# Mutating a nanobody against a clostridial YlxR domain protein

The surface that this nanobody covered on its target, a YlxR domain-containing protein from Clostridia, consisted of a lysine-rich N-terminal tail and the methionine-rich strands that follow it. Nothing here was measured: the structures were predicted, and every outcome was a computed judgement of the modelled interface.

Target sequence: MKAKKVPMRMCLGCQEMKPKKELLRIVKKAHSDDVQVDLTGKISGRGCYVCRNIDCLEKALKSKRIEKALECPLPENLVDIIRKEVVNEQ

Starting nanobody: QVQLVETGGGLVQPGGSLRLSCTASGFTLSDYAMNWVRQAPGKGLEWLSGINHTGSKTYYADSVKGRFTISRDNAKNTLYLQMNSLQPDDTAVYFCARADSPRDFLNVDYWGQGTQVTVSS

Predicted starting complex, target first:
């Protein structure tokens, strides 16, 4: 049987697999401590994914899954910036 | 062409066990990390377990940790999921899924058709 080719990623909030295009990428930029929402999919660095809603972002932050996936700490000022970006992209 | 064929599903009573197999063809299984994912009726795709290309590292969702065991036999191009202590809410279609790399298992590109597991008295 022919396999289906569907690029899928896990949302770190709800922990469900979703088509990559339905998710927001959060990236730790290469060679930097900077972390941001990657709207283009082209920012180099370690990335993770959440659904396009604030509820999934908050679940992922509370569980520390974003810090673990990016292998870097997230100070509160950076978290606040990410929250604003996610709300804007809902 | 890439093929992933799941087998071993069926009807089982609560507390029972099943072993799922996923036979790969059209690619070399030992080049890729692999996953098991399930979809219960009316629910989303729940990631269950992943395994790196050699089988030296395995990963589990909290919902199945301690009950399910992922393994692979690269010589047979086959991925396995041993499922123990099954309960009715494990009822779902179970899919194997290929990652696009040997170690980053969550970047999935190919999916099988799935095998039905039904846990019921």
């Amino acid at each position: 049987m022919k396999a289906k080719k569907v690029p899928m990623r896990m949302c770190l909030g709800c922990q469900e697999m979703k088509p990559k295009k339905e998710l927001l990428r959060i990236v730790k930029k290469a060679h930097s401590d900077d972390v941001q929402v990657d709207l283009t999919g082209k920012i180099s660095g370690r990335g993770c994914y959440v659904c396009r809603n604030i509820d999934c972002l908050e679940k992922a932050l509370k569980s520390k899954r974003i810090e673990k996936a990016l292998e870097c700490p997230l100070p509160e000022n950076l978290v606040d910036i990410i929250r604003k970006e996610v709300v804007n992209e809902q | 062409q890439v093929q992933l064929v799941e087998t071993g599903g069926g009807l089982v009573q609560p507390g029972g066990s099943l072993r799922l197999s996923c036979t790969a063809s059209g690619f070399t299984l030992s080049d890729y990390a692999m996953n098991w994912v399930r979809q219960a009726p009316g629910k989303g795709l729940e990631w269950l377990s992943g395994i790196n290309h050699t089988g030296s590292k395995t990963y589990y969702a909290d919902s199945v940790k301690g009950r399910f065991t992922i393994s692979r036999d690269n010589a047979k191009n086959t991925l396995y999921l041993q499922m123990n202590s099954l309960q009715p809410d494990d009822t779902a279609v179970y899919f194997c899924a290929r990652a696009d790399s040997p170690r980053d298992f969550l970047n999935v590109d190919y999916w099988g058709q799935g095998t039905q597991v039904t846990v019921s008295s």

Numbering runs sequentially along each chain and follows no antibody scheme. At the start, the end of the binder's CDR3 loop lay alongside the target chain, with binder V108, D109 and framework W111 making backbone hydrogen bonds to target M8, V6 and K4, respectively. The binder's framework residues V37, L45 and W47 gathered around target M17, and the N-termini of the two chains touched.

Each round mutated the working design, meaning the best design so far, and was compared with it.

## Round 1: Y110L

Binder Y110, at the end of CDR3, rested against target A3 and K5. Replacing it with leucine likely made a far poorer binder than the working design. No reliable bound arrangement emerged, suggesting that a branched aliphatic side chain could not stand in for the flat ring.

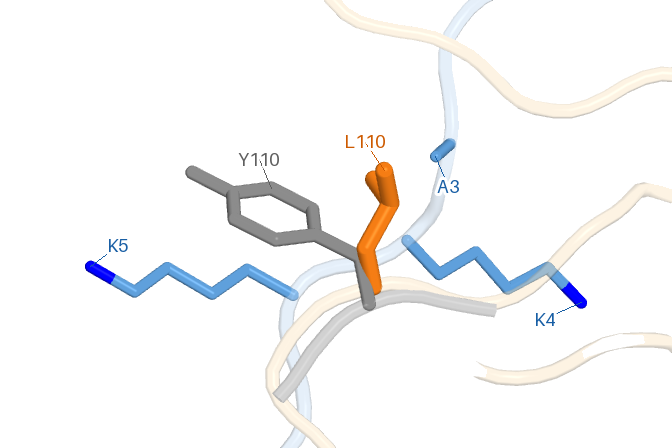
Y110L overlaid on the earlier pose near target A3, K4 and K5, with the old side chain gray, the new one orange and target residues blue. Dashes in these pictures mark polar contacts in a single prediction; the text counts only contacts that most of the models share.

## Round 2: Y110F

Y110F removed only the hydroxyl from the ring lying on target A3 and K5. When introduced into the binder, it had little effect on predicted binding, and the working design kept tyrosine. Phenylalanine touched the same residues, so the hydroxyl probably contributed little.

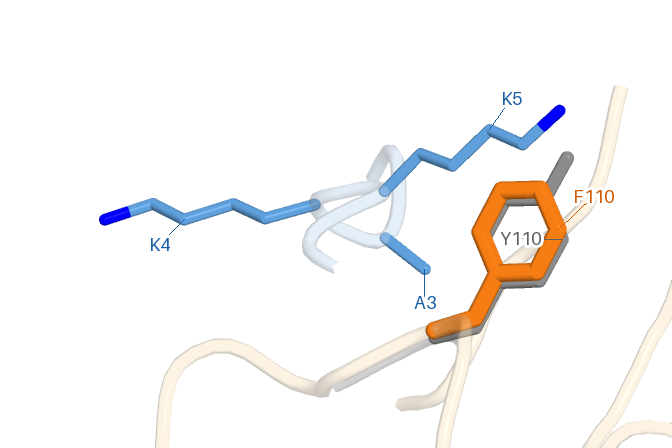
Y110F beside target A3, K4 and K5.

## Round 3: V108D

Binder V108 in CDR3 paired with the backbone of target M8 and nestled against M8 and M17. After V108D, predicted binding deteriorated sharply. The binder could not be placed with confidence, plausibly because a carboxylate between methionines would shed water without gaining a polar partner.

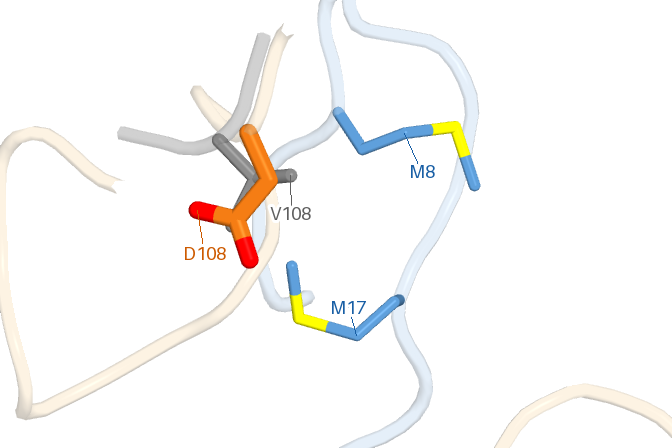
V108D overlaid on the earlier pose, with target M8 and M17.

## Round 4: Y110E

Y110E put an acid in place of the binder ring that touched target A3 and K5. The binder was now expected to bind much less readily. The complex was poorly defined, and any attraction to the lysine apparently could not make up for the lost ring.

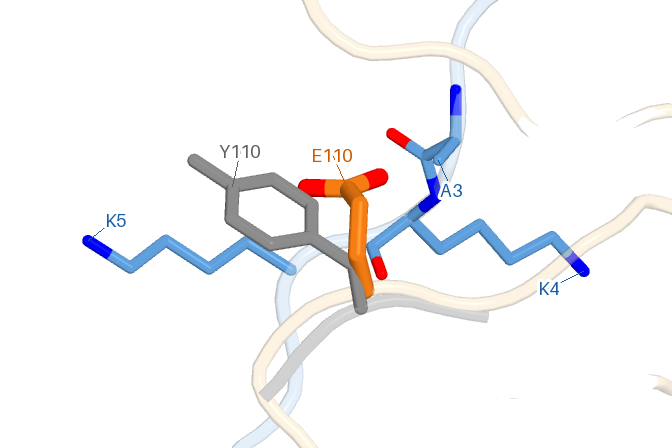
Y110E superimposed on the earlier pose beside target A3, K4 and K5.

## Round 5: Y110M

Y110M exchanged the same ring, with its contacts to target A3 and K5, for a flexible nonpolar chain. This rendered the modelled binder far less sticky toward the target. Again no dependable pose appeared. Taken with leucine and phenylalanine, the result suggested that hydrophobicity was insufficient without the ring's shape.

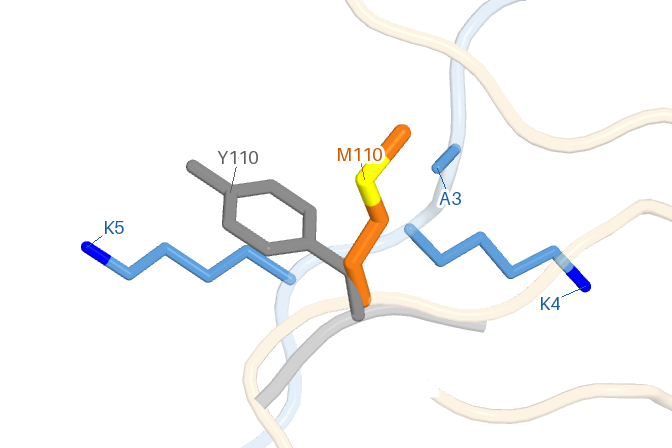
Y110M laid onto the earlier pose near target A3, K4 and K5.

## Round 6: D100E

Binder D100 in CDR3 only grazed target R9. Lengthening it to glutamate left predicted binding essentially unchanged, and the mutation was not kept. E100 did reach R9 to form a salt bridge, but the cost of desolvating and ordering the side chains may have cancelled the gain.

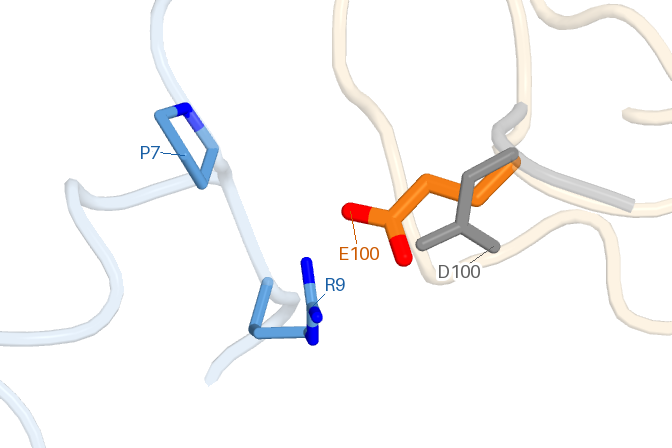
D100E with target P7 and R9.

## Round 7: D109P

Binder D109 in CDR3 held target V6 through a backbone hydrogen bond. With proline there, the nanobody was likely a much poorer binder than the working design. Its position on the target became uncertain. Proline lacks an amide hydrogen and restricts backbone angles, either of which could have spoiled the pairing of the chains.

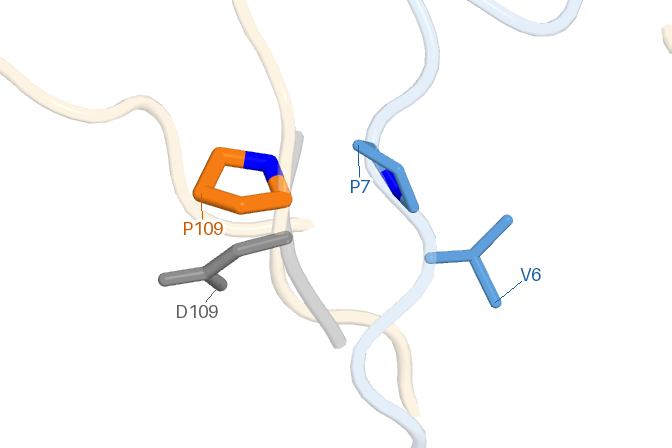
D109P with target V6 and P7.

## Round 8: N107W+V108E

Binder N107 in CDR3 lay against target R9 and hydrogen-bonded to it, while V108 touched target M8 and M17. Introduced together, N107W+V108E severely impaired predicted binding. No convincing complex formed. An acid beside the methionines echoed V108D, although the bulky tryptophan could also have been responsible.

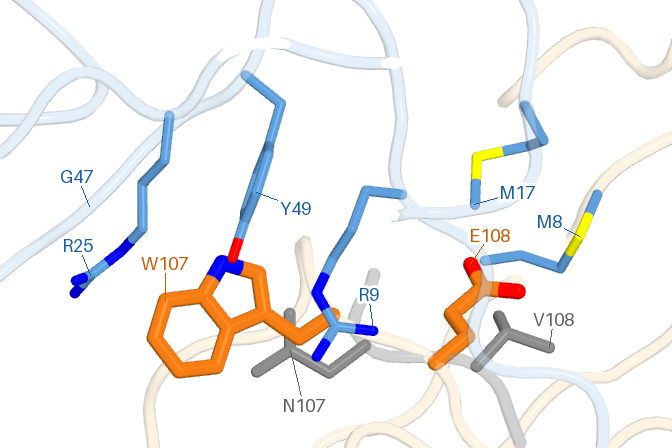
N107W+V108E among target M8, R9, M17, R25, G47 and Y49.

## Round 9: V108Y+D109Q

This pair changed the binder residues whose backbones bonded to target M8 and V6, including the valine against M8 and M17. Computed binding deteriorated greatly after V108Y+D109Q. There was no trustworthy pose to inspect. Tyrosine may have been too large for the valine's space, but this round could not separate the two mutations.

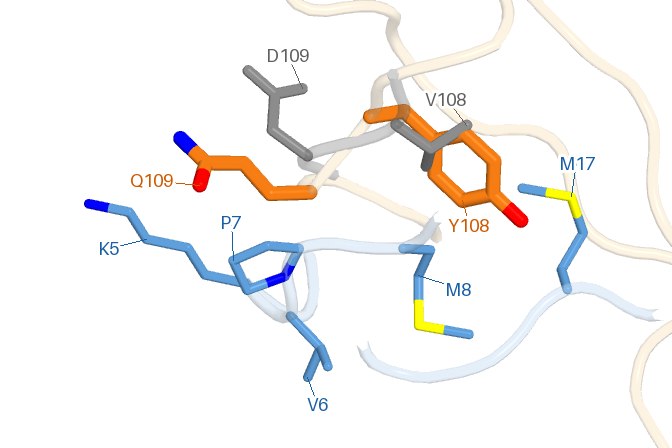
V108Y+D109Q with target K5, V6, P7, M8 and M17.

## Round 10: N107E+V108Y

N107E+V108Y replaced the binder's hydrogen-bonding partner for target R9 and its valine beside target M8 and M17. The nanobody was predicted to bind far less readily. It found no well-defined placement. Glutamate might seem a natural match for arginine, but any benefit was hidden in a pair that may also have crowded the methionines.

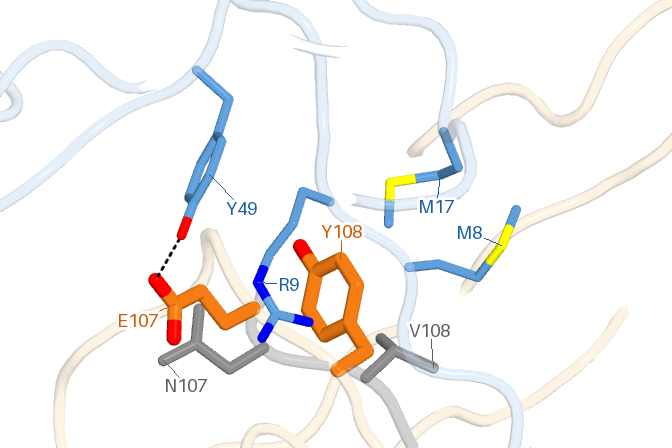
N107E+V108Y with target M8, R9, M17 and Y49.

## Round 11: R103L+D109Q

Binder R103 in CDR3 had no persistent contact with the target, and D109 bonded to the backbone of target V6. R103L+D109Q rendered the binder stickier in the prediction, and this variant became the working design.

Q109 kept the backbone bond and also leaned on target P7, while L103 found no lasting partner. Elsewhere, binder W47 gained a backbone hydrogen bond with target Q15, and packing was lost between binder L45 and target M17 and between binder V108 and target M8. The interface seemed to have resettled, though neither mutation could be credited from this round alone.

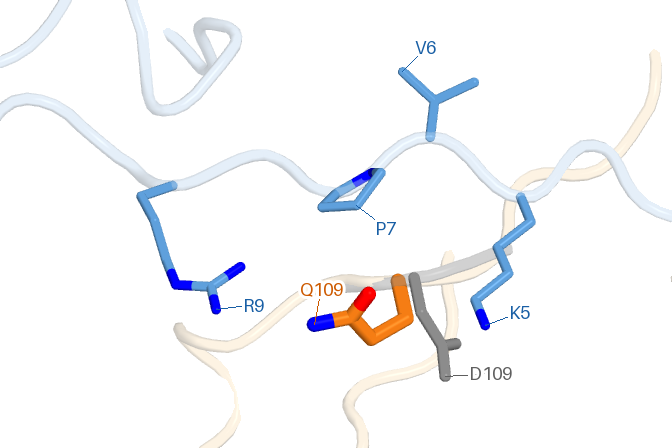
D109Q with target K5, V6, P7 and R9.

## Round 12: D104E

Binder D104, also in CDR3, made no consistent target contact. D104E weakened predicted binding and was set aside. The glutamate nevertheless formed a salt bridge with target R46, so the contacts did not explain the loss. As with D100E, a new ion pair did not guarantee a better design.

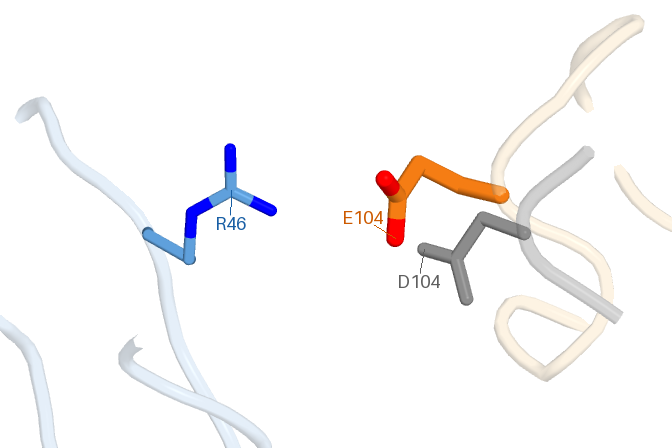
D104E with target R46.

## Round 13: N107E+Y110D

Acids replaced binder N107, which engaged target R9, and Y110, which covered target A3 and K5. The result was likely a far poorer binder than the working design. No reliable complex was obtained, despite the basic residues nearby. Losing the ring could have sufficed, judging by Y110E, so the effect of N107E remained unknown.

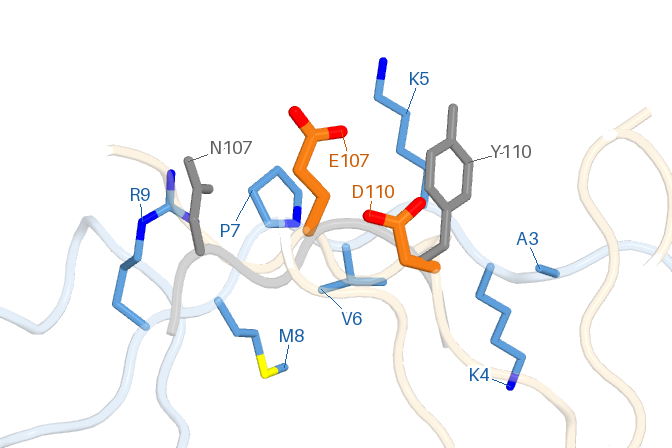
N107E+Y110D overlaid on the earlier pose along target A3 through R9.

## Round 14: N107Q+Y110W

N107Q+Y110W enlarged both the binder amide facing target R9 and the ring on target A3 and K5. Together the mutations greatly impaired modelled binding. The pose became uncertain even though each residue kept its chemical class, which hinted at a tight size limit at one or both positions.

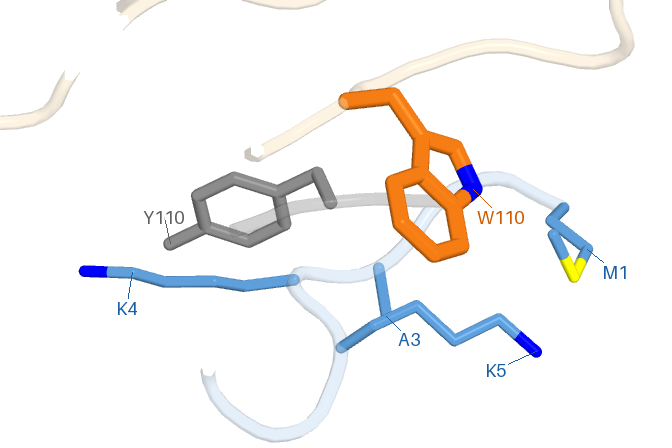
Y110W with target M1, A3, K4 and K5.

## Round 15: Q109F

Binder Q109 bonded to the backbone of target V6 and touched P7. After Q109F, predicted binding deteriorated steeply. Phenylalanine preserved both interactions, leaving no explanation in the contacts. One possibility was that much of its nonpolar ring stayed exposed to water.

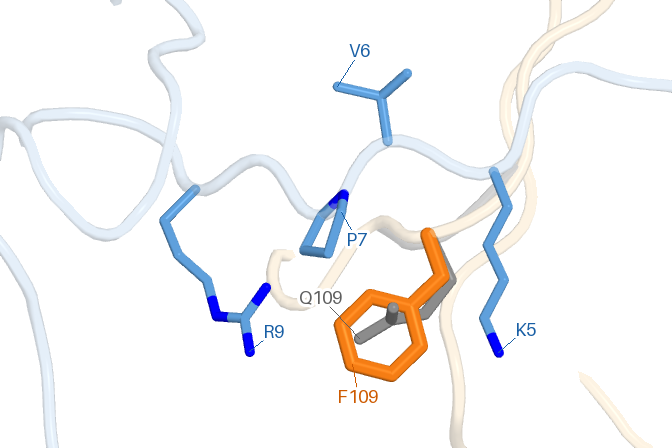
Q109F beside target K5, V6, P7 and R9.

## Round 16: L106P+Y110R

Binder L106 in CDR3 sat against target M10, and Y110 against target A3 and K5. With L106P+Y110R, the nanobody was expected to bind much less readily. It had no credible bound position. Proline may have distorted the loop, and arginine both removed the ring and brought positive charge toward a lysine; either could have done the damage.

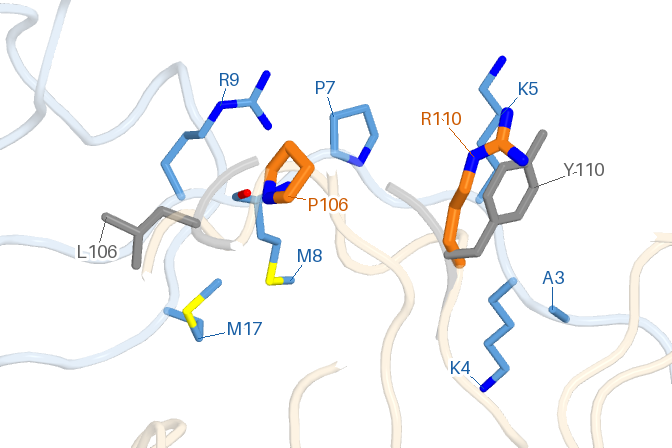
L106P+Y110R laid onto the earlier pose with target A3, K4, K5, P7, M8, R9 and M17.

## Round 17: Q109D

Q109D restored the binder's original aspartate where glutamine had bonded to target V6 and touched P7. It strengthened predicted binding and was carried into the working design.

D109 kept the backbone bond and gave up the P7 contact, which was evidently dispensable. Its negative charge may have suited the target's basic tail. The reversion also left R103L as the only difference from the start, pointing to that mutation as the source of the gain in round 11.

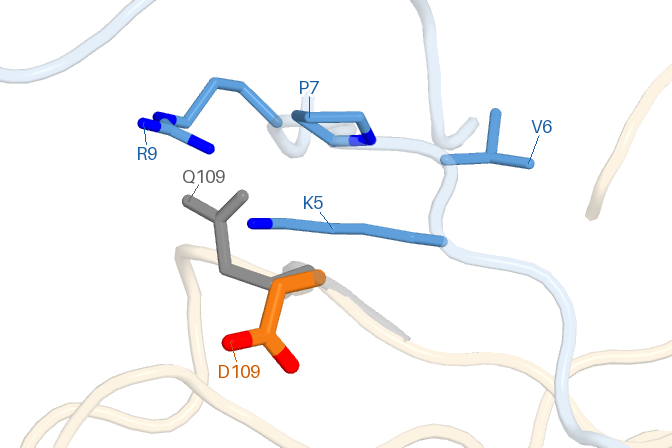
Q109D beside target K5, V6, P7 and R9.

## Round 18: L106G+N107S

L106G+N107S shrank the binder side chains that met target M10 and R9, respectively. The pair rendered the modelled binder far less sticky and was not kept.

S107 still touched and hydrogen-bonded to target R9, but G106 merely brushed target M8, R9, M10 and M17. Binder Y110 gained contact with target K4, while binder V5 lost the contact it had by then made with target M1. Lost leucine packing and a floppier loop were plausible causes, though serine's share was not isolated.

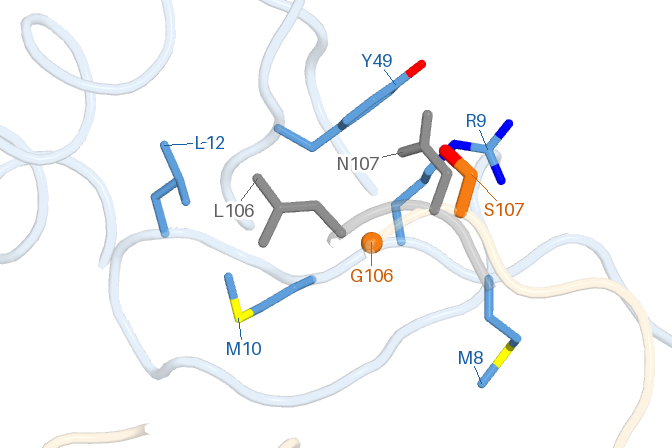
L106G+N107S with target M8, R9, M10, L12 and Y49.

## The final design: R103L

The best design came from round 17 and carried only R103L.

Final sequence: QVQLVETGGGLVQPGGSLRLSCTASGFTLSDYAMNWVRQAPGKGLEWLSGINHTGSKTYYADSVKGRFTISRDNAKNTLYLQMNSLQPDDTAVYFCARADSPLDFLNVDYWGQGTQVTVSS

It was predicted to bind far better than the starting nanobody, yet L103 had shown no steady contact with the target. Removing an arginine may have eased repulsion from a basic protein, or leucine may have changed how CDR3 settled. Contacts absent at the start included binder W47 with target Q15, binder V5 with target M1, and binder W111 with target V6.

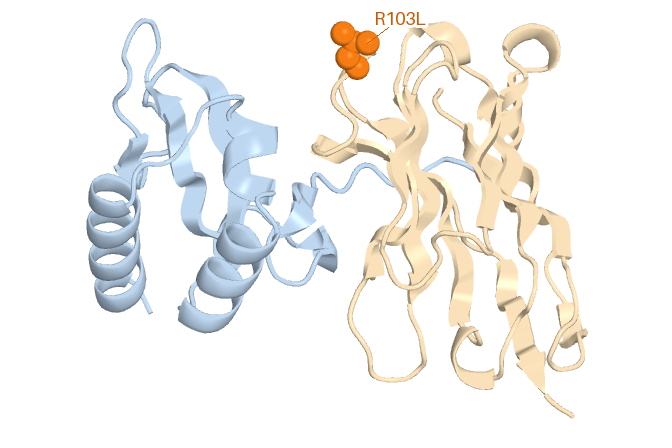
The whole final complex, with the target pale blue, the binder pale orange and the R103L side chain as orange spheres.

## What this target wants from a binder

The predictions favored a binder whose positions 108, 109 and 111 paired backbone to backbone with target M8, V6 and K4. The side chains preferred along that stretch were a small nonpolar valine at 108 against target M17, aspartate over glutamine or phenylalanine at 109, and tyrosine or phenylalanine at 110 on target A3 and K5.

Binder L106 on target M10 and N107 on target R9 also appeared worth keeping, although they were only changed in pairs. The binder's framework residues V37, W47 and W111 supplied nonpolar surface around target M17 and were never varied. Away from direct contact, leucine was favored over arginine at binder position 103.

The predictions argued against an acid at binder position 108, proline at 109 and every non-aromatic replacement tried at 110. Paired mutations also cast doubt on extra bulk at 107, 108 and 110. Lengthening binder acids to reach target R9 or R46 brought no predicted benefit, so even on this basic surface, close nonpolar fit and intact backbone pairing were favored over added salt bridges.